The target is the cell division protein ZapA from an unclassified Flavobacteriales bacterium, possibly one domain of it. ZapA is known for helping to organize the FtsZ ring that bacteria use to divide.

Target sequence: MEKLNIKISLANRLYPMNVNSSEEKVIRLSASKIEESLKNLRDKYSVKDNQDLLAMCALQLCVKLEKLKATKSLSKQKIIADISEIKKSISNVI

The binder is an antibody Fv, a heavy-chain and a light-chain variable domain, with each chain numbered sequentially from its first residue.

Starting design: VH: EVQLLESGGGLVQPGGSLRLSCAASGFTVDDYEMNWVRQAPGKGLEWVSSISDGSGDTYYADSLKGRFTISRDNSKNTLYLQMNSLRAEDTAVYYCARAKKTRFDIWGQGTLVTVSS VL: QSVLTQPPSASGTPGQRVTISCTGTSSLYEKFMLISWYQQLPGTAPKLLIYGNNKRASGVPNRFSGSKSGTSASLAISGLRSEDFADYYCGTDDFVLNASVFGGGTRLEIK

The two are predicted to dock like this:
């Protein structure tokens, strides 16, 4: 397994990291998306403090994650309900 | 110089569909957050949807999620709003608006959508 | 949900000063709340007056001014003129919902 030494820029700080080569692309993409979010928050809300910007970014990401988890749960419930309906239909025909 | 021109409004039955267009001139739509804002007759302004500059992330008012789709065609410099499953309460003048750090600094003249049997 | 509350109407006489209030709910964090103000003349599209709580848009006379304290914001119009008869809306953005929100509007009457 190949390890790479990389530097990630977040909120004007460099973070040296030793990462698996298979993970580098997703880590760089994630850092880029965070930096884009910080820029948008800074511009749209006129926020200068990096701690506030990171807190806002983290809250937005967590809200999005919780919504995705809820959507996944609803799809699972729908599948279970559909299976239960099919089971009833088969039982009535048998 | 800088202008937004909405079109595509009209009379539609409940459950029907319409696509609104907003032609931009004097600037590139991809460089700005673009928005739809509506105003029911005799009522106030209600934000409907936005599409971000560059990445094109889309956002919608909670009550409209799933029925409306915002999009843009950069080759035509045009913003769109696809409206499906229309209801009487969707009757309004629909404005497109450009946003920047100054917020909604350029507005179109609006296009009327009437949802009625 | 984020809500901006405005009085439904306000009035003044020519030459006087009037203020229009805009108050946010507890769901709008005051530190990140930036208020914009829009003028809508009868039969026309809205026009940006104030952004960033207190900055005038290009071409807006200095008799229009904005301010904010906590979650309450105000639009002040000094030297009131008959052409100031319009509906006035405040607006802000909710960073949690990624949504824009407007107040209900205030009809300004010139007596």
């Amino acid at each position: 397994m190949e390890k790479l030494n990389i530097k990630i820029s977040l909120a004007n700080r460099l973070y040296p990291m030793n990462v698996n080569s298979s993970e580098e692309k997703v880590i760089r993409l994630s850092a880029s998306k965070i930096e884009e979010s910080l820029k948008n928050l800074r511009d749209k809300y006129s926020v200068k403090d990096n701690q506030d910007l990171l807190a806002m970014c983290a809250l937005q990401l967590c809200v999005k994650l919780e919504k995705l988890k809820a959507t996944k749960s609803l799809s699972k419930q729908k599948i279970i309900a559909d299976i239960s309906e099919i089971k009833k239909s088969i039982s009535n025909v048998i | 110089e800088v202008q937004l021109l909405e079109s595509g409004g009209g009379l539609v039955q409940p459950g029907g569909s319409l696509r609104l267009s907003c032609a931009a001139s004097g600037f590139t739509v991809d460089d700005y957050e673009m928005n739809w804002v509506r105003q029911a007759p005799g009522k106030g302004l209600e934000w409907v949807s936005s599409i971000s500059d560059g990445s094109g992330d889309t956002y919608y008012a909670d009550s409209l999620k799933g029925r409306f789709t915002i999009s843009r065609d950069n080759s035509k410099n045009t913003l769109y709003l696809q409206m499906n499953s229309l209801r009487a309460e969707d009757t309004a003048v629909y404005y497109c608006a450009r946003a920047k750090k100054t917020r909604f600094d350029i507005w179109g003249q609006g296009t009327l959508v009437t949802v009625s049997s | 949900q984020s809500v901006l509350t405005q009085p439904p109407s306000a009035s003044g006489t020519p030459g006087q000063r009037v203020t229009i209030s805009c108050t946010g709910t507890s769901s709008l964090y005051e530190k990140f709340m930036l208020i914009s103000w829009y003028q809508q003349l009868p039969g026309t599209a809205p026009k940006l007056l104030i952004y960033g709580n207190n900055k005038r848009a290009s071409g807006v006379p200095n008799r229009f001014s904005g301010s904010k304290s906590g979650t309450s914001a105000s639009l002040a119009i000094s030297g009131l003129r008959s052409e100031d008869f319009a509906d006035y809306y405040c607006g802000t953005d909710d960073f949690v919902l990624n949504a824009s929100v407007f107040g209900g509007g205030t009809r300004l009457e010139i007596k």

The site lies mostly on target helices, with a short loop at S46 and V47. It mixes three kinds of surface: charged residues (E36, D43, K44, D52, K67), a greasy strip (L41, M56, L59, V63), and Y45 and Q60 among them. Structures and outcomes alike are computed: every result below is a forecast of how binding changes, not a laboratory measurement. Each candidate is compared with the current lead, which at first is the starting design.

Candidate 1: light-chain 32 and 95

What happens when two light-chain aromatics are edited together, F to Y at position 32 and F to L at position 95? In the current lead, F32 packs against the target's V47, D52 and M56. F95 packs on Y45, M56, L59 and Q60, and its backbone hydrogen-bonds to Y45 and Q60.

Prediction: the candidate is predicted to bind about as well as the current lead, which stays in place. Y32 keeps its neighbors and adds a hydrogen bond to D52, while L95 holds on to Y45 and M56 but loses its packing on L59 and Q60. A likely reason for the tie is that both replacements remain sizeable and largely hydrophobic.

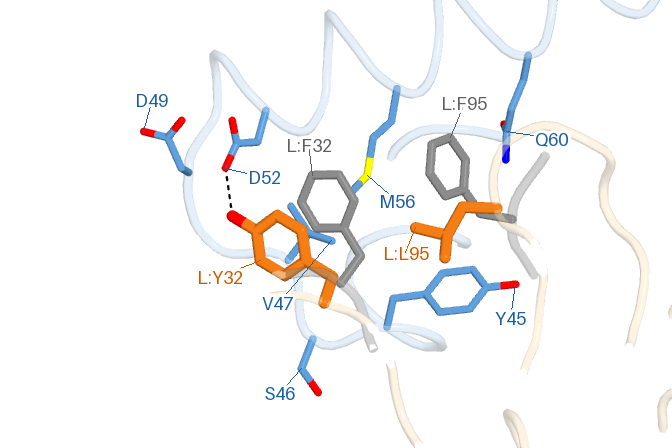
Light-chain F32Y and F95L beside target residues including Y45, D52, M56 and Q60, with the old side chains gray, the new ones orange and the target's residues blue. Here and below, any dashes link polar atoms that lie close in one sampled model; only those that persist from model to model count as bonds in the text.

Candidate 2: light-chain 31, 94 and 96

Can the light chain absorb K to G at position 31, D to Y at position 94 and V to G at position 96? K31 forms a salt bridge with the target's D52, D94 only grazes Y45, and V96 packs on L59 and V63.

Prediction: this candidate is predicted to bind far worse, and the current lead remains. The new residues cannot be placed reliably, so their contacts are unknown. Glycine has no side chain to replace either the charge of K31 or the greasy surface of V96, which probably contributes; the share due to D94Y cannot be separated.

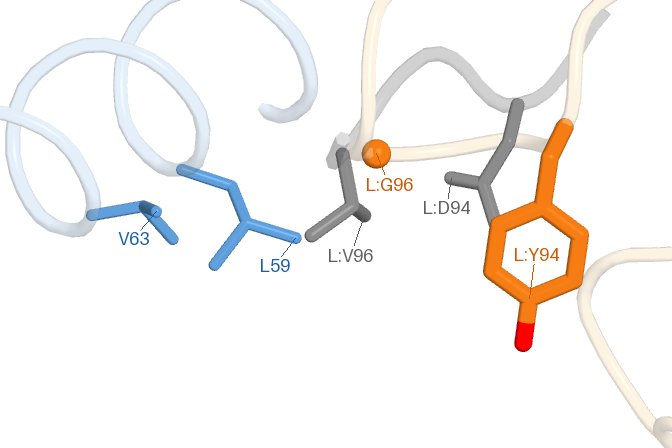
Light-chain V96G and D94Y near the target's L59 and V63, with the variant laid onto the earlier design's pose.

Candidate 3: heavy-chain 101, light-chain 34 and 93

What follows from K to G at heavy-chain position 101, combined with L to I at light-chain position 34 and D to H at light-chain position 93? K101 packs on the target's D43 and forms a salt bridge with it. L34 packs on Y45, and D93 lies against K44 and Y45.

Prediction: the candidate comes out behind, so none of these edits is kept. Its interface is not modelled with enough confidence to read new contacts. The clearest suspect is the loss of the lysine's positive charge opposite D43, though the three edits are not tested apart.

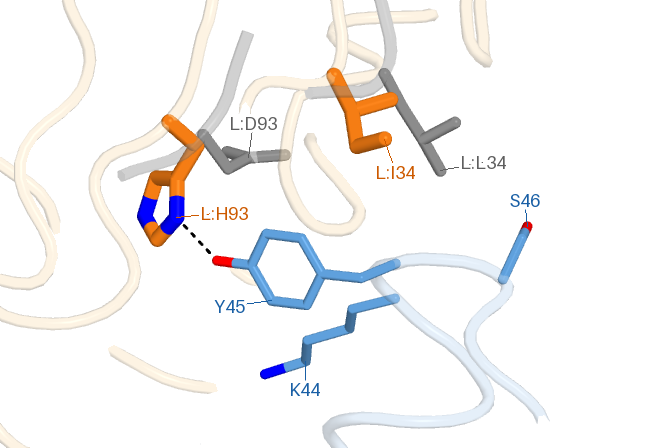
Light-chain D93H and L34I near the target's K44, Y45 and S46.

Candidate 4: light-chain 32, 94 and 95

What if F to W at position 32, D to E at position 94 and F to G at position 95 arrive together? F32 sits on the target's V47, D52 and M56, D94 brushes Y45, and F95 fills the area around Y45, M56, L59 and Q60.

Prediction: the edits together are predicted to destabilize the complex badly, and the current lead stands. No trustworthy contacts can be assigned to the new residues. Swapping F95 for glycine strips away a large hydrophobic side chain, a plausible main cause, but W32 may also matter.

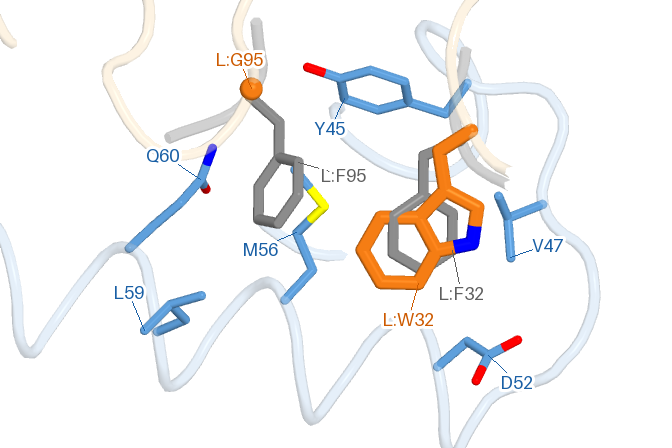
Light-chain F32W and F95G near target residues including Y45, D52, M56 and Q60.

Candidate 5: light-chain 31 and 95

How does the complex respond to K to Q at position 31 and F to N at position 95? K31 pairs with the target's D52, and F95 packs on Y45, M56, L59 and Q60.

Prediction: binding is predicted to be much weaker, and the current lead does not change. Once more, the new side chains have no dependable placement. Glutamine is uncharged and asparagine is small and polar, so the likely losses are the salt bridge and the hydrophobic packing; which costs more is unknown.

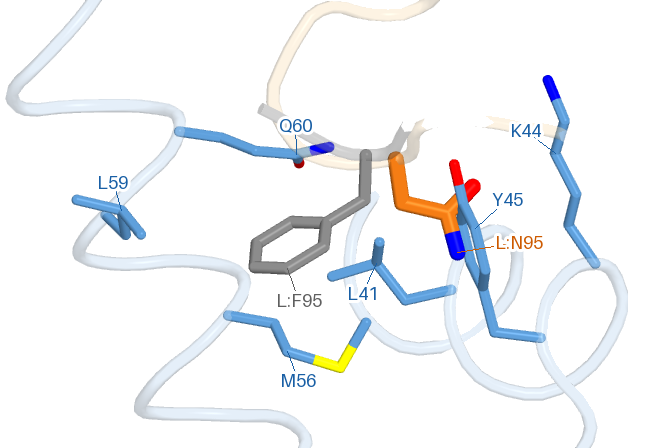
Light-chain F95N near target residues including L41, Y45, M56 and L59, with the variant laid onto the earlier design's pose.

Candidate 6: heavy-chain 33 and 103, light-chain 97

What do E to D at heavy-chain position 33, R to E at heavy-chain position 103 and L to F at light-chain position 97 do as a set? E33 forms a salt bridge with the target's K44. R103 places a second positive charge near that same lysine, and L97 has no steady contact with the target.

Prediction: the candidate is predicted to bind better and becomes the current lead, with all three edits carried forward. D33 keeps the salt bridge to K44, E103 makes no steady contact, and F97 now packs on V63. Relief of the like-charge clash at K44 and the added hydrophobic contact both fit the gain, but neither is isolated.

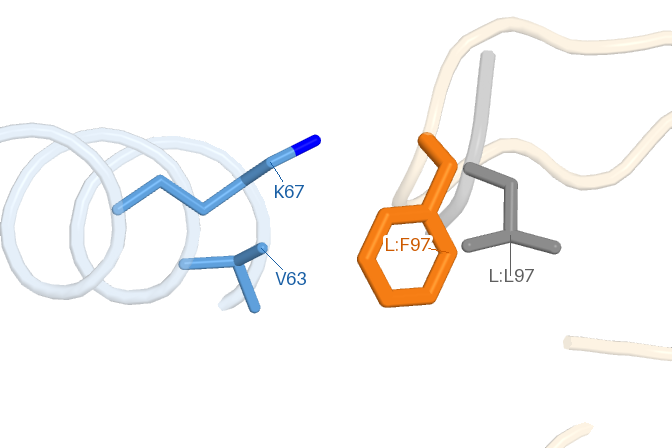
Light-chain L97F near the target's V63 and K67.

Candidate 7: heavy-chain 33, light-chain 95 and 96

Does the current lead tolerate D to L at heavy-chain position 33, with F to L at light-chain position 95 and V to Y at light-chain position 96? D33 is salt-bridged to the target's K44, F95 packs on L41, Y45, M56 and Q60, and V96 packs on L59 and V63.

Prediction: it is predicted to bind far more weakly, and the edits are dropped. The model offers no reliable view of the new contacts. Leucine cannot pair with K44, which may explain part of the drop. F95L ties in candidate 1, so it is a less obvious culprit, while V96Y remains a possible one.

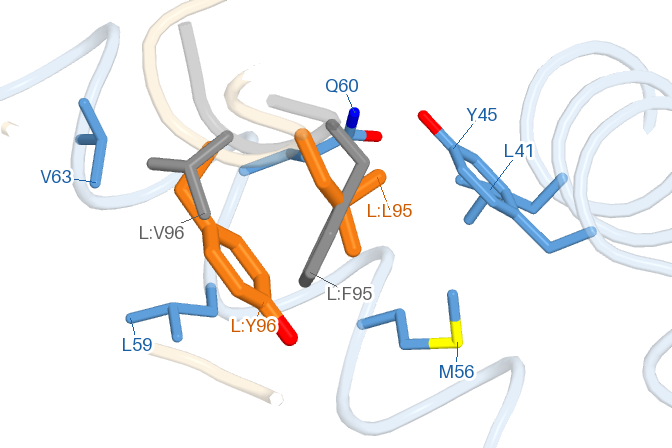
Light-chain F95L and V96Y near target residues including L41, Y45, L59 and V63.

Candidate 8: light-chain 96 and 98

What changes with V to I at position 96 and N to W at position 98? V96 packs on the target's L59 and V63, while N98 hardly reaches Q60.

Prediction: the result is level with the current lead, which is retained. I96 still packs on L59, and W98 now covers Q60 and K64, but F95 gives up its contact with L41. Gains and losses may simply offset each other.

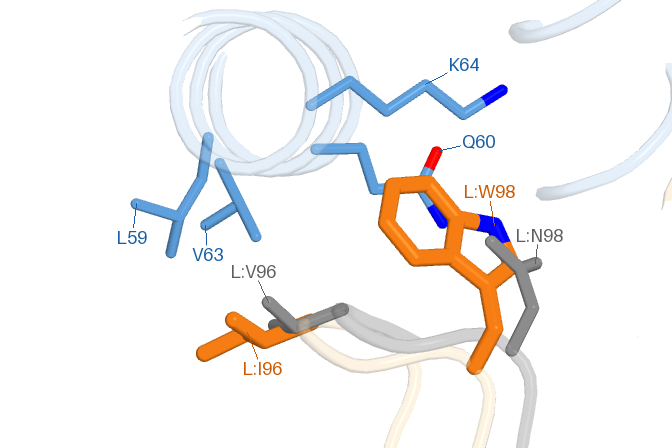
Light-chain V96I and N98W near the target's L59, Q60, V63 and K64.

Candidate 9: light-chain 93 and 98

What if N to W at position 98 is paired instead with D to H at position 93? D93 hydrogen-bonds to the target's Y45, and N98 makes only slight contact with Q60.

Prediction: this candidate comes out ahead and is the new current lead, keeping both edits. H93 packs on Y45 and hydrogen-bonds to it through both side chain and backbone. W98 packs on N40, L41, K44 and Y45, a different patch from the one it covers in candidate 8. The larger aromatic contact area is a reasonable explanation, shared between the two edits.

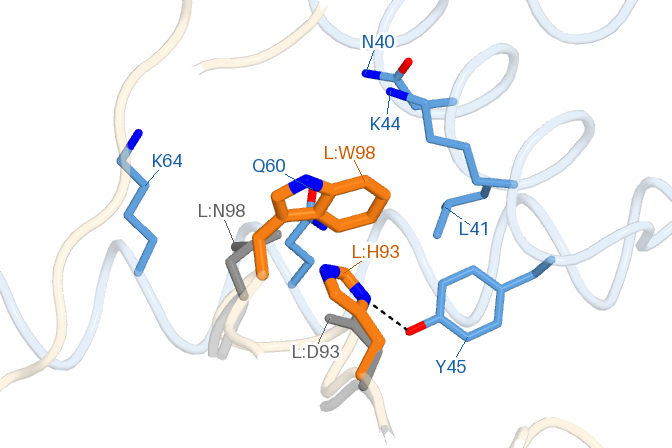
Light-chain N98W and D93H near target residues including N40, L41, K44 and Y45.

Candidate 10: light-chain 29, 34 and 97

Do three hydrophobic exchanges matter: Y to F at position 29, L to M at position 34 and F to L at position 97? Y29 has no steady contact with the target, L34 packs on Y45, and F97 packs on V63 and K67.

Prediction: there is no clear difference, so the current lead is unchanged. F29 still touches nothing steadily, M34 stays on Y45, and L97 keeps only faint contact with V63 and K67. All three positions remain hydrophobic, which probably accounts for the small effect.

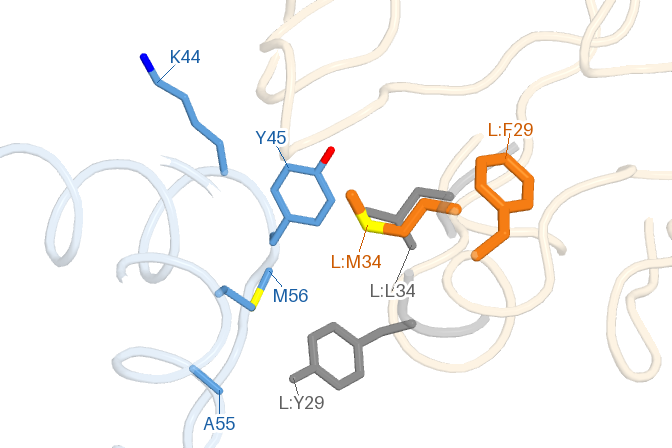
Light-chain L34M and Y29F near target residues including K44, Y45 and M56.

Candidate 11: heavy-chain 30 and 33, light-chain 29

What is the effect of D to S at heavy-chain position 30 and D to E at heavy-chain position 33, along with Y to I at light-chain position 29? Neither D30 nor Y29 has a steady target contact, while D33 is salt-bridged to the target's K44.

Prediction: the complex is predicted to be stabilized, and this candidate takes over as the current lead with all three edits. E33 preserves the salt bridge, S30 makes no steady contact, and I29 just touches L59. Elsewhere, the backbone of heavy-chain K101 now hydrogen-bonds to K44, and light-chain F32 also packs on Y45. These changes fit the gain but do not show which edit drives it.

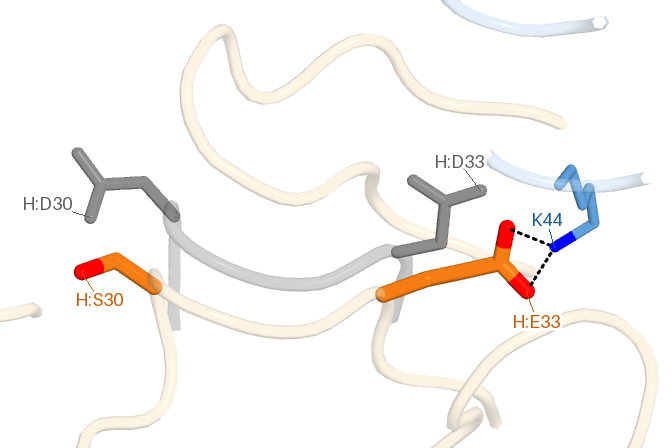
Heavy-chain D33E and D30S near the target's K44.

Candidate 12: heavy-chain 33, 55 and 57

How does the heavy chain fare with E to R at position 33, S to D at position 55 and D to E at position 57? E33 holds its salt bridge with the target's K44, S55 barely meets E36, and D57 sits near E36, a like charge.

Prediction: the candidate is predicted to bind worse, and the current lead stays. R33 and D55 have no steady contact, though E57 gains a salt bridge with K64. The hydrogen bonds from heavy-chain K101 to K44 and S46 disappear. Putting a positive residue where E33 pairs with a lysine is the likeliest problem.

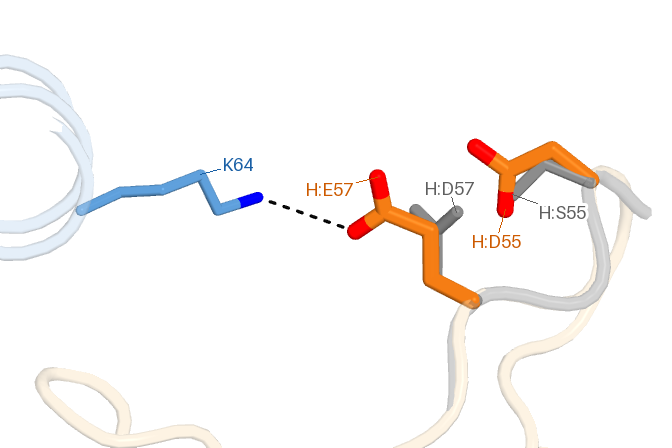
Heavy-chain D57E and S55D near the target's K64, with the old binder laid onto the new pose.

Candidate 13: heavy-chain 100, light-chain 96 and 98

What comes of K to D at heavy-chain position 100, V to I at light-chain position 96 and W to D at light-chain position 98? K100 has no steady contact, V96 packs on the target's L59 and V63, and W98 packs on N40, L41 and K44.

Prediction: it falls behind the current lead, which is kept. I96 retains both of its neighbors, and D98 forms a salt bridge with K64, but the tryptophan's packing is gone. That lost aromatic surface is a likely cost the new salt bridge does not repay, although K100D may contribute.

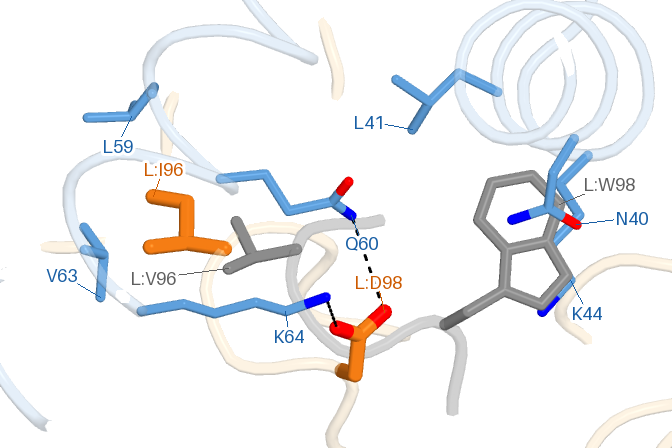
Light-chain V96I and W98D near target residues including N40, L41, K44 and K64.

Candidate 14: light-chain 29, 32 and 96

Can smaller side chains serve at three light-chain positions, with I to S at position 29, F to L at position 32 and V to A at position 96? I29 touches the target's L59 lightly, F32 packs on Y45, V47, D52 and M56, and V96 packs on L59 and V63.

Prediction: binding is predicted to weaken, and the edits are not adopted. S29 has no steady contact, L32 keeps only M56, and A96 keeps only L59. The salt bridge between light-chain K31 and D52 is lost too. Reduced hydrophobic surface is the simplest reading, spread over all three edits.

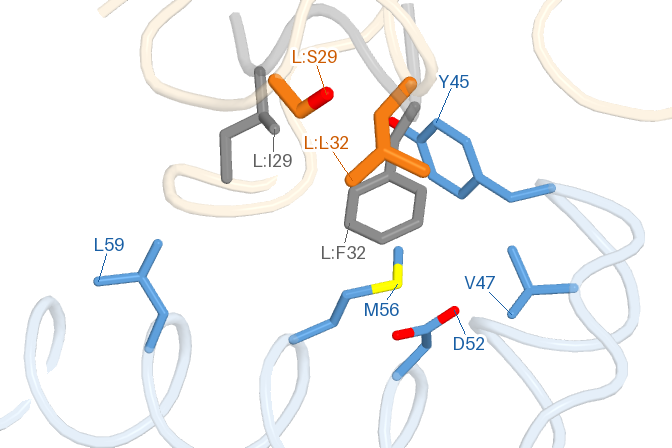
Light-chain F32L and I29S near target residues including Y45, V47, D52 and M56.

Candidate 15: heavy-chain 33, light-chain 97 and 98

What happens with E to D at heavy-chain position 33, F to D at light-chain position 97 and W to L at light-chain position 98? E33 pairs with the target's K44, F97 packs on V63 and K67, and W98 packs on N40, L41 and K44.

Prediction: the candidate is predicted to bind far worse, leaving the current lead in place. D33 keeps its salt bridge, but D97 barely reaches K67 and L98 barely reaches Q60. The loss of two aromatic contacts, one of them to a charged residue, is the probable cause.

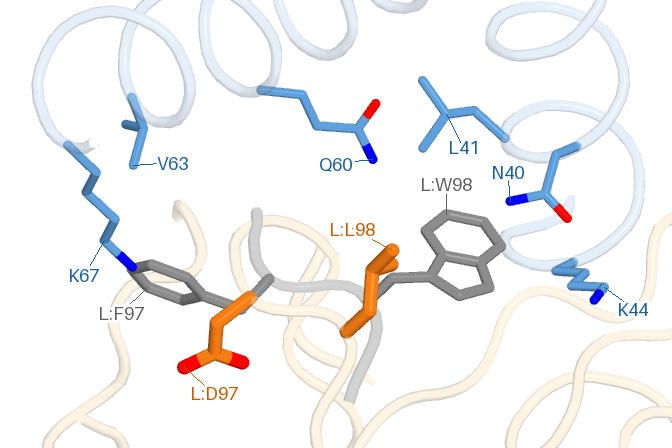
Light-chain W98L and F97D near target residues including N40, L41, V63 and K67.

What this target wants

The overall best is candidate 11, predicted to bind far better than the starting design, with moderate confidence in its modelled interface. Its net edits are D30S and R103E in the heavy chain, and Y29I, D93H, L97F and N98W in the light chain.

Final design: VH: EVQLLESGGGLVQPGGSLRLSCAASGFTVSDYEMNWVRQAPGKGLEWVSSISDGSGDTYYADSLKGRFTISRDNSKNTLYLQMNSLRAEDTAVYYCARAKKTEFDIWGQGTLVTVSS VL: QSVLTQPPSASGTPGQRVTISCTGTSSLIEKFMLISWYQQLPGTAPKLLIYGNNKRASGVPNRFSGSKSGTSASLAISGLRSEDFADYYCGTHDFVFWASVFGGGTRLEIK

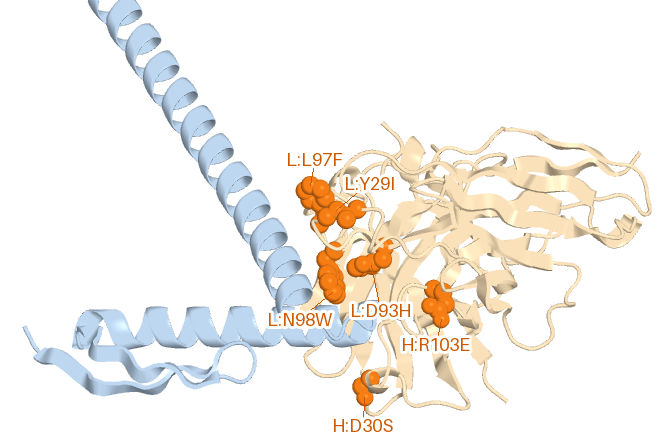
The whole final complex, with the target pale blue, the binder pale orange and the side chains that differ from the start shown as orange spheres.

The predictions favor a greasy light-chain center flanked by matched charges. At light-chain 95, a large hydrophobic residue suits the pocket around the target's Y45 and M56: F is kept throughout, L ties once, and sets containing G or N fall far behind. Light-chain 32 favors an aromatic of modest size, F or Y; sets with W or L do worse. Light-chain 96 suits V, with I apparently tolerated, against L59 and V63. Light-chain 34 accepts L or M against Y45.

At the edge, W at light-chain 98 is favored over D or L, and light-chain 97 wants a hydrophobic residue, F or L, rather than D. H at light-chain 93 appears in one winning set and one losing set, so its support is real but conditional.

For charge, the predictions favor an acid at heavy-chain 33 to meet K44, where E and D both keep the salt bridge and sets with L or R lose. They also favor K at light-chain 31 facing D52, and K at heavy-chain 101 near D43, K44 and S46. What to avoid is glycine or small polar residues in the greasy center, and positive charge crowding K44. Because nearly every edit travels in company, these are leanings to test one position at a time.